The binder covers a surface of helices and β-strands on its target, a peptidase S9 prolyl oligopeptidase catalytic domain-containing protein from a candidate division WOR-3 bacterium. Hydrophobic and charged side chains share this surface.

The target sequence is: MKEIKRVGDSLGWILATCHKSKKRRDFWQNDQDIIKTYQKLVGNYPVDSSRIFLYGFSAMGVQALLELFLHPERFRGVIAVCAHSQALSFARWEKLKGKLVYLVSREKDWNLAENHYLHQIFREKGVLDTLVITPGEHSIGDLKELLKASIWLERNR

The starting design, a 72-residue minibinder, is: MKLKLRFRESKEEIIVKDKNGKERKVRLTIYDLTFEDDDGEPLSYLLVSMSNDDDDDDDLVFLLLLPYKKKN

Predicted complex (target, then binder):
């Protein structure tokens, strides 16, 4: 097996494993965890703090949107896969102009209509977003999809 | 697109408090990724998986875009 393919397969497995869920934590507890993690990462790694993005699937996609809305000074954008619109009530739109959102939805996902609504609102409010719709049901996707989202974010920053 | 992926993994922890004030560990798995396209500039990221404990699968994955440069 080629070294590159093996590494890519391992990362795909890790992403799939991370989205197994039994119980949801409070979004506010998750916010605390994310901010502490953010602080550790920007303190310990030579990151460009103006280009920090969040990525999440399903409920974690909603969490990622929430973090962008709560902390527009810390995060430049979000990749949200099969998310829904619950976080919109926390948006302060004047602070979100020019933020980047890459929305992924699936043709047979129950959240598809929610993502069309997200797309409509983001366009109306000055968020630079895109909505990518692919075949299939509620699923996280693969590494190639993550790479496409990442390239789009880099090109539009 | 021709994709070359370089990959490094490290593990770290942070201590946080739950809503009752009790301390708990959040385990971080940090992936240092570089994607190279034959015709494009390399893209480097930290991808961070957060686990709230050993049995918890509710993860939020961070994507950090790093400037391309050699380590100082």
């Amino acid at each position: 097996m080629k070294e590159i393919k093996r590494v890519g397969d391992s990362l795909g497995w890790i992403l799939a494993t991370c989205h197994k869920s039994k119980k949801r934590r409070d979004f506010w507890q998750n916010d605390q965890d994310i901010i502490k993690t953010y602080q550790k990462l920007v303190g310990n790694y030579p990151v460009d703090s103006s280009r920090i993005f969040l990525y999440g699937f399903s409920a974690m996609g909603v969490q990622a949107l929430l973090e962008l809305f709560l902390h527009p000074e810390r995060f430049r954008g979000v990749i949200a896969v099969c998310a829904h619109s619950q976080a919109l009530s926390f948006a302060r739109w004047e602070k979100l102009k020019g933020k980047l959102v890459y929305l992924v939805s699936r043709e047979k996902d129950w959240n598809l209509a929610e993502n069309h609504y997200l797309h409509q609102i983001f366009r109306e409010k000055g968020v630079l977003d895109t909505l990518v719709i692919t075949p299939g049901e509620h699923s996280i996707g693969d590494l190639k999809e993550l790479l496409k989202a990442s390239i789009w974010l880099e090109r539009n920053r | 697109m021709k994709l070359k992926l370089r990959f490094r993994e490290s593990k770290e922890e942070i201590i946080v408090k739950d809503k009752n004030g009790k301390e708990r560990k959040v385990r971080l798995t940090i992936y240092d990724l570089t994607f190279e396209d034959d015709d494009g500039e390399p893209l480097s990221y930290l991808l961070v998986s957060m686990s709230n404990d050993d049995d918890d699968d509710d993860d939020l994955v961070f994507l950090l875009l790093l400037p391309y440069k050699k380590k100082n």

Every structure and effect on binding here is a computed guess, presumably reasonable, and none has been measured.

Initially, the binder's fifth strand pairs with the target backbone at F53 and Y55, while its other strands rest against target helices. Each candidate alters the best design so far, and its changes carry forward only if it does better. Residues belong to the binder unless assigned to the target.

The first candidate, bearing E13V, V16L and L47F, is predicted to fall far short of the starting design. Beforehand, E13 grazes target K40, V16 rests on target D33 and K36, and L47 meets target L11. Afterward, the binder cannot be placed reliably, so no contacts reveal which change is responsible.

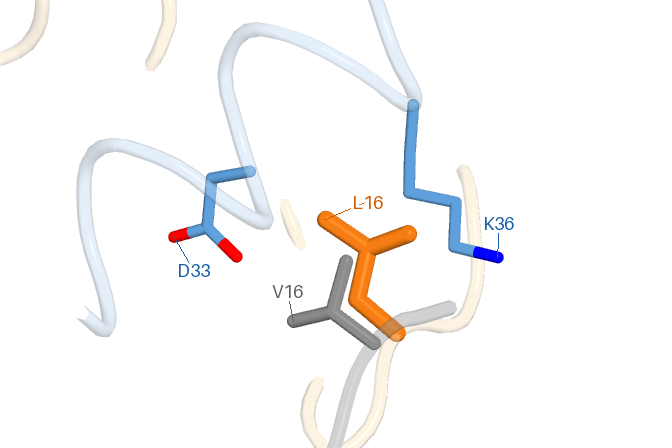
V16L beside target D33 and K36, with the old side chain gray, the new one orange and target residues blue. In every panel, a dashed line is a polar contact in that particular model; the description keeps to bonds found in a majority of the models.

Together, I15M, L28M and I30V make predicted binding weaker. On the third strand, M28 keeps leucine's contact with target K40 but loses target T37, while V30 still meets target Y45. Position 15 loses a faint contact with target K36. Looser packing along this helix may explain the decline.

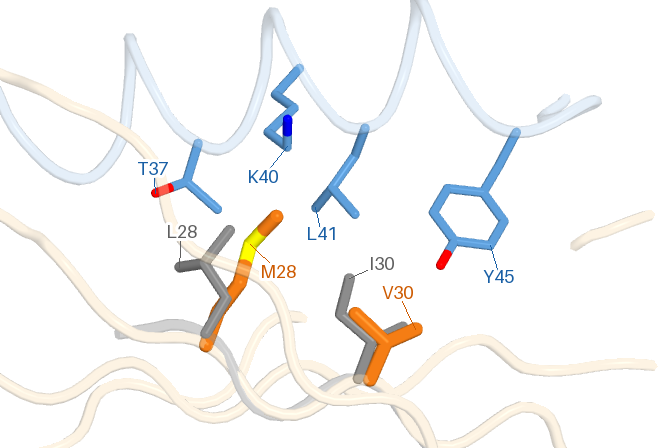
L28M and I30V near target T37, K40, L41 and Y45.

Following D57Y, modelled affinity is roughly maintained. This loop residue leaves target K20 to lie against target T17, and V16 loses target D33. The aromatic ring seems to trade contacts without a net benefit.

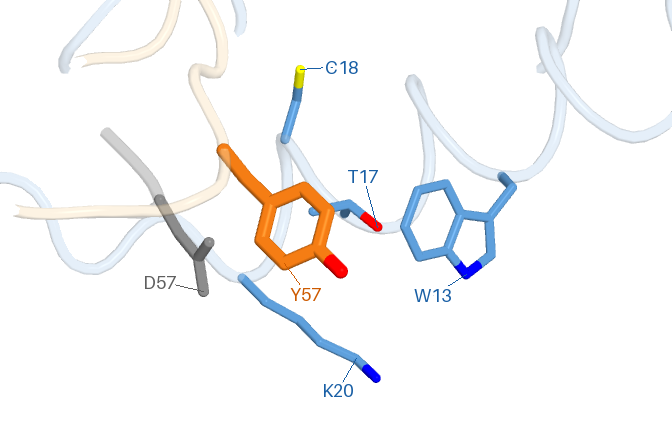
D57Y near target W13, T17, C18 and K20.

The candidate bearing L3I, E12D and Y68E is predicted to outperform the best design so far. On the first strand, I3 settles against target L147, which leucine only brushed. The shorter D12 preserves the salt bridge to target K40 and the hydrogen bond to target Y45, and loop position 68 comes just within reach of target R51. Firmer hydrophobic packing may help, but the changes cannot be separated, and all carry forward.

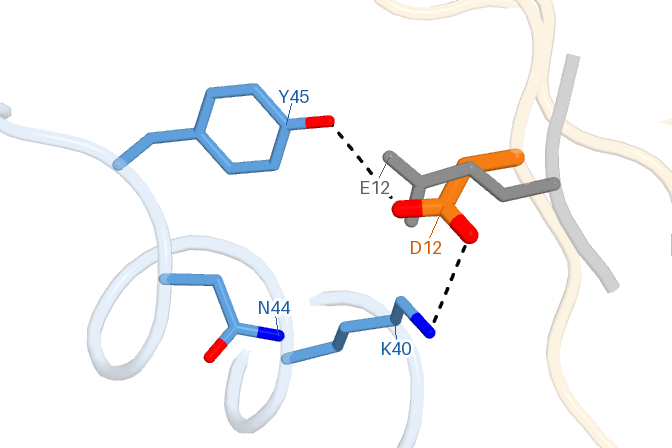
E12D near target K40, N44 and Y45.

L43Y makes computed binding stronger. This fourth-strand residue exchanges target S150 for target I151 while staying against target E154. Nearby, D37 gains a salt bridge to target R155, and Y45 a hydrogen bond to the backbone of target S150. The broad ring, with its polar tip, plausibly suits this partly hydrophobic, partly charged helix. The change is kept.

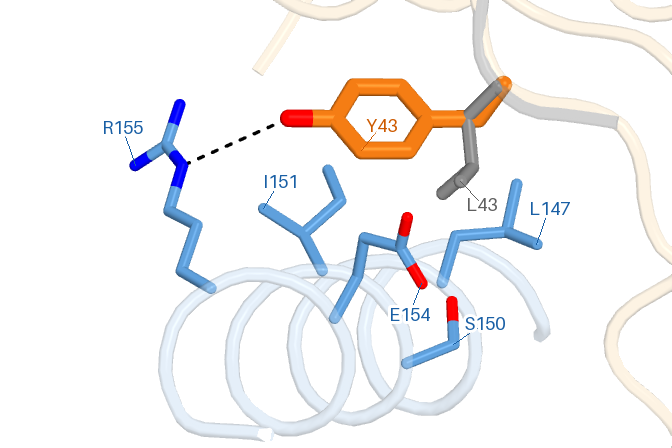
L43Y near target S150, I151, E154 and R155.

With F7K, R24L and V48T, expected affinity decreases. Leucine cannot reproduce the third-strand salt bridge from R24 to target D33. T48 still meets target L41, but brings a hydroxyl to a hydrophobic contact, and position 7 loses its marginal contacts. The binder shifts, also breaking the bridge from D12 to target K40, so lost charge pairing is a plausible contributor.

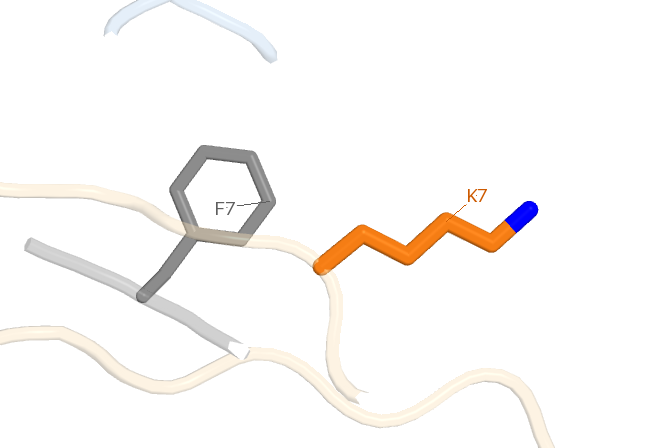
F7K, with the old binder laid onto the new pose and no target residue close enough to draw.

The candidate bearing F7W, E13G and P67E is predicted to underperform the best design so far. Where proline made only passing contact, E67 forms a backbone hydrogen bond with target P46 and lies against target V47 and D48. G13 retains the backbone bond to target K40, and W7 finds no steady partner. The binder shifts, separating I3 from target K144 and Y43 from target I151, which may outweigh the new loop contacts.

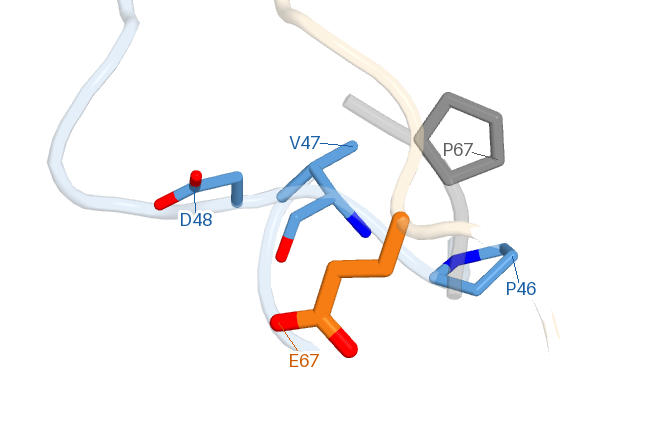
P67E near target P46, V47 and D48, with the old binder laid onto the new pose.

L63I makes predicted binding stronger. In the best design so far, L63 only skims target F53. I63 forms a backbone hydrogen bond with it and nestles against both target F53 and Y55. Isoleucine branches at its β-carbon and favors extended backbones, which may steady the fifth strand's pairing with the target. The change carries forward.

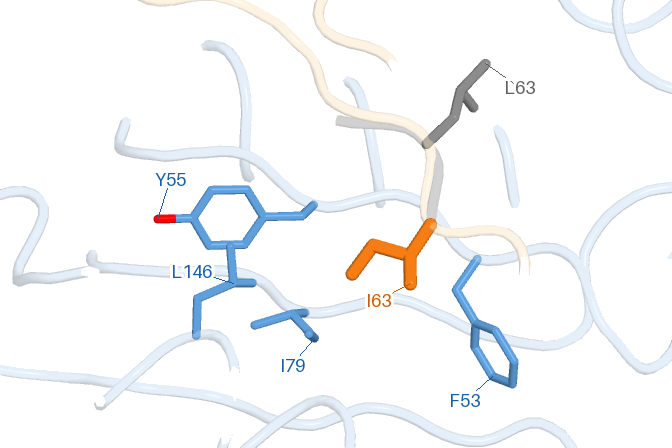
L63I near target F53, Y55, I79 and L146, with the old binder laid onto the new pose.

After D59E, modelled affinity decreases. Aspartate, in the loop before the fifth strand, lightly contacts target Y55 and M60, whereas glutamate brushes only the latter. Farther along, I63 loses its packing against target F53, and L65 loses a hydrogen bond to target R51. Since charge is unchanged, the longer side chain may be unsettling the adjoining strand.

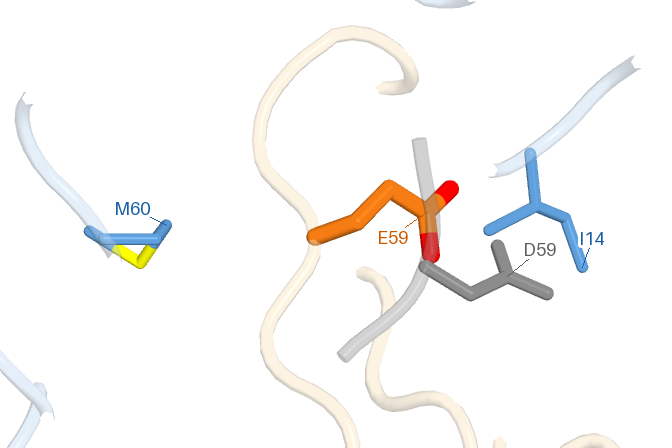
D59E near target I14 and M60.

The candidate bearing L28F and L46K is expected to do worse than the best design so far. F28 extends its reach from target T37 to target K40 and L41, but K46, on the fourth strand, gives up leucine's contact with target Y45. L64 also loses target L41. Either crowding by the ring or charge at a hydrophobic position could be responsible.

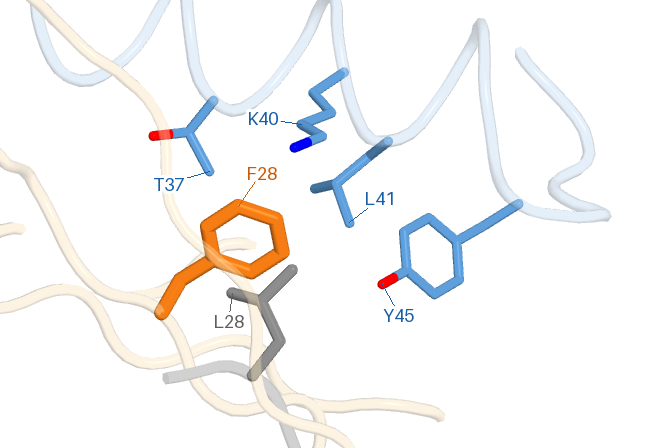
L28F near target T37, K40, L41 and Y45.

D57G makes little difference to computed binding. Removing the side chain leaves only a trace of the contact with target K23, while F62 picks up target I52. This loop side chain appears dispensable, although aspartate stays in the design.

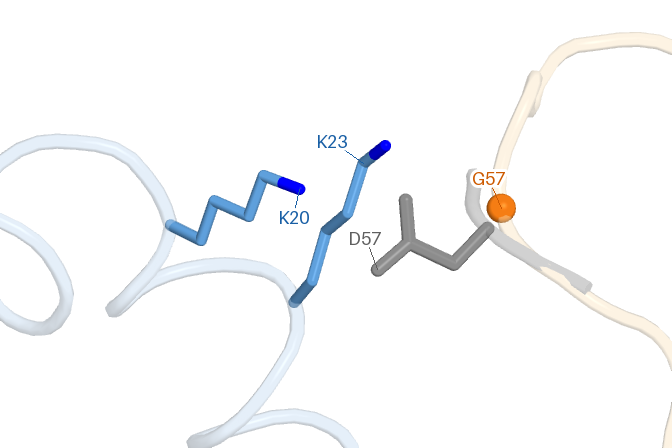
D57G near target K20 and K23.

Following L65F, predicted affinity stays about level. The ring preserves this fifth-strand position's contacts with target R51, F53 and E154, adding target L153 and a backbone bond to target D48. Losses elsewhere, including M1 against target K144 and L60 against target Q63, may offset those gains.

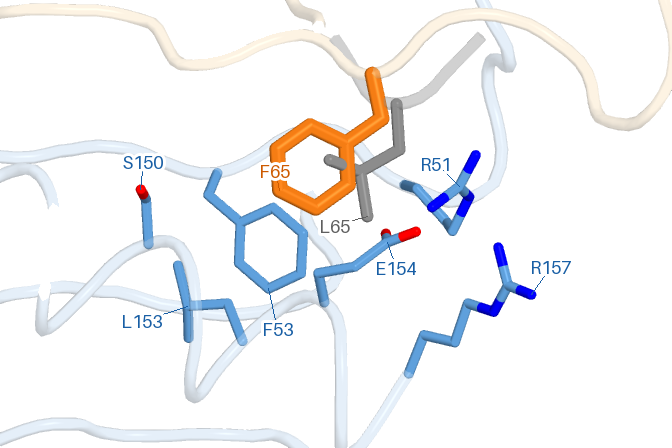
L65F near target R51, F53, L153 and E154.

The candidate bearing R8P and Y45E is predicted to outperform the best design so far. On the fourth strand, tyrosine lay against target S150 and bonded to its backbone, whereas glutamate hydrogen-bonds to the serine without that packing. I3 gains target L143, I63 gains target I79, and L65 gains target L153. Position 8 has no steady contact either way, though proline might stiffen its loop. Both changes are kept, with their shares of the benefit unknown.

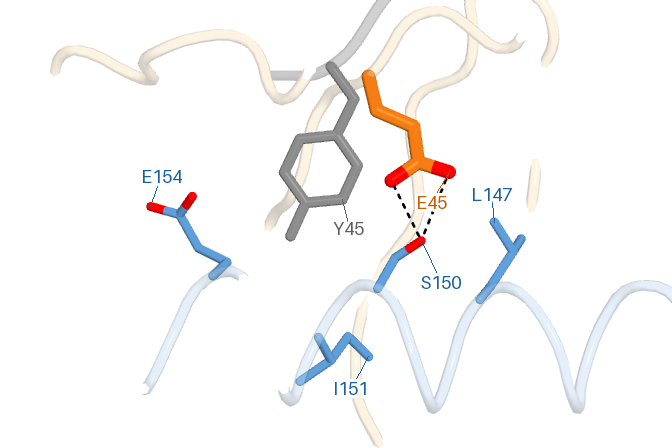
Y45E near target L147, S150, I151 and E154.

With D57E, expected affinity is essentially maintained. Glutamate replaces glancing contacts along a target loop with a salt bridge to target R25. Such a pair may gain little if it is exposed, because water competes for both charges.

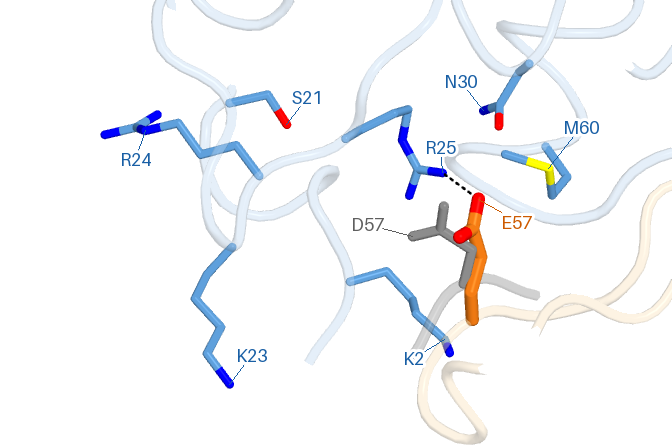
D57E near target S21, K23, R24 and R25.

The candidate bearing I30L and L33R is predicted to underperform the best design so far by a wide margin. L30 sits more firmly on target Y45, but R33 loses leucine's third-strand packing against target L11 and L147. The binder shifts, and D37 loses its bridge to target R155. Placing a charge in a hydrophobic patch is the likelier cause, though it is not tested alone.

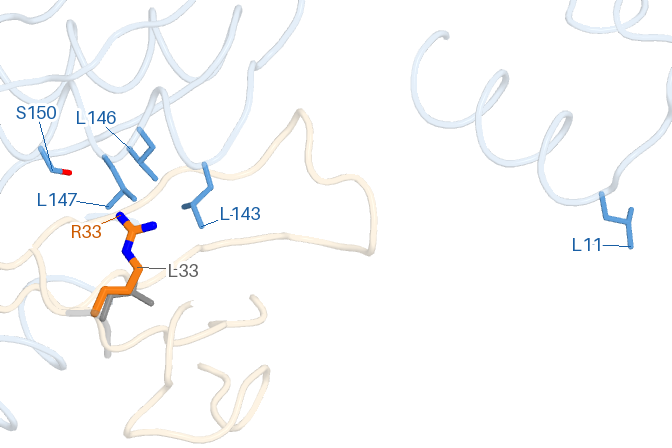
L33R near target L11, L146, L147 and S150.

E9V and V61A together make modelled binding weaker. Loop position 9 has no steady contact before or after. A61 retains the backbone bond to target Y55 but loses valine's packing against it, and I63 loses its packing on target F53. This suggests that strand pairing needs side-chain support.

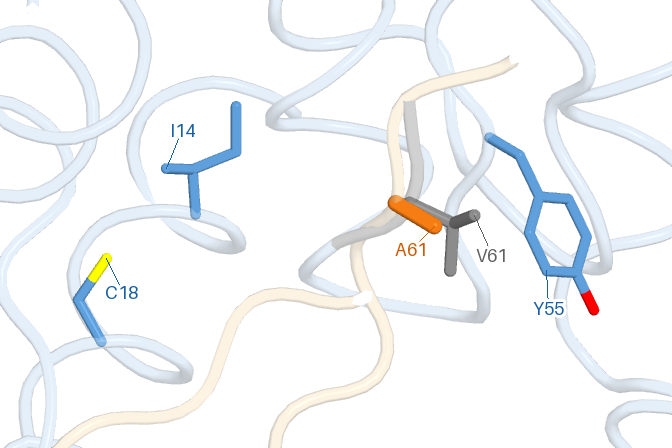
V61A near target I14, C18 and Y55.

Following V61I and F62V, computed affinity decreases. F62 had filled a hydrophobic pocket including target I34, Y38, L41 and F75. Now V62 takes over position 61's backbone bond to target Y55, while I61 adopts several of L60's partners. The strand appears to slip by one residue, losing its aromatic anchor as well.

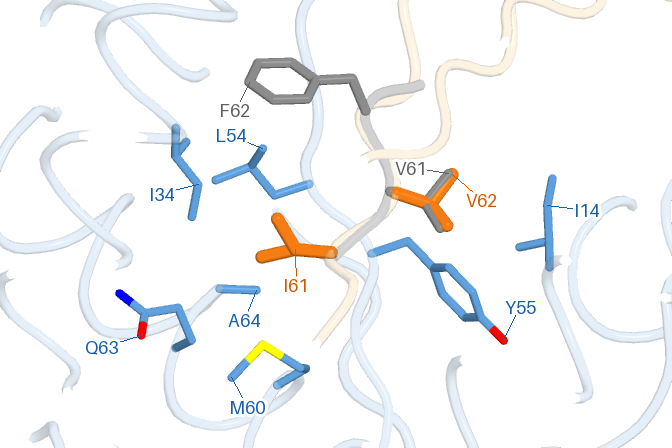
F62V and V61I near target I34, L54, Y55, Q63 and A64.

The candidate bearing V16Y, L60E and L65W is predicted to fare far worse than the best design so far. Y16 adds hydrogen bonds to target Q29 and D33, but E60 abandons leucine's pocket around target I34, L54 and A64. W65 loses the backbone bonds to target R51, and V61 unpairs from target Y55 as the binder shifts. Charge at one end of the fifth strand and bulk at the other may together dislodge it.

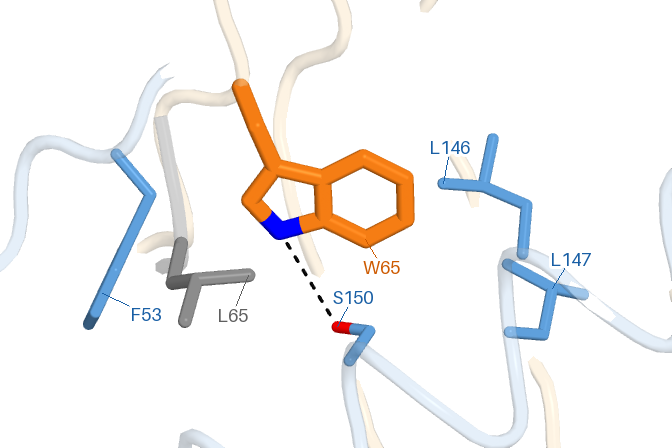
L65W near target F53, L146, L147 and S150, with the old binder laid onto the new pose.

The best design overall carries L3I, R8P, E12D, L43Y, Y45E, L63I and Y68E. It is predicted to bind far better than the starting design, with a confidently modelled interface.

Its sequence is: MKIKLRFPESKDEIIVKDKNGKERKVRLTIYDLTFEDDDGEPYSELLVSMSNDDDDDDDLVFILLLPEKKKN

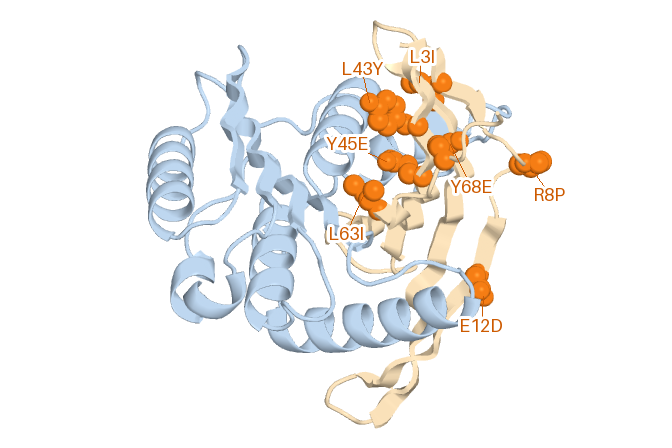
The whole final complex, with the target pale blue, the binder pale orange and side chains that differ from the start as orange spheres.

The predictions favor a hydrophobic binder strand paired with target R51, F53 and Y55. Leucine at 60 and phenylalanine at 62 fill pockets, β-branched residues at 61 and 63 lie against target aromatics, and position 65 accepts leucine or phenylalanine. Along the target helices, the favored design has hydrophobic residues at 3, 28, 33, 46 and 48, and tyrosine at 43. Around them, D12, R24 and D37 pair with target K40, D33 and R155, respectively, and E45 bonds to target S150.

Loop position 57 tolerates varied side chains without clear benefit, whereas 59 prefers aspartate to glutamate. On the less certain evidence of combined changes, the predictions disfavor charge at 33, 46 or 60, smaller side chains at 61 or 62, and loss of the arginine at 24.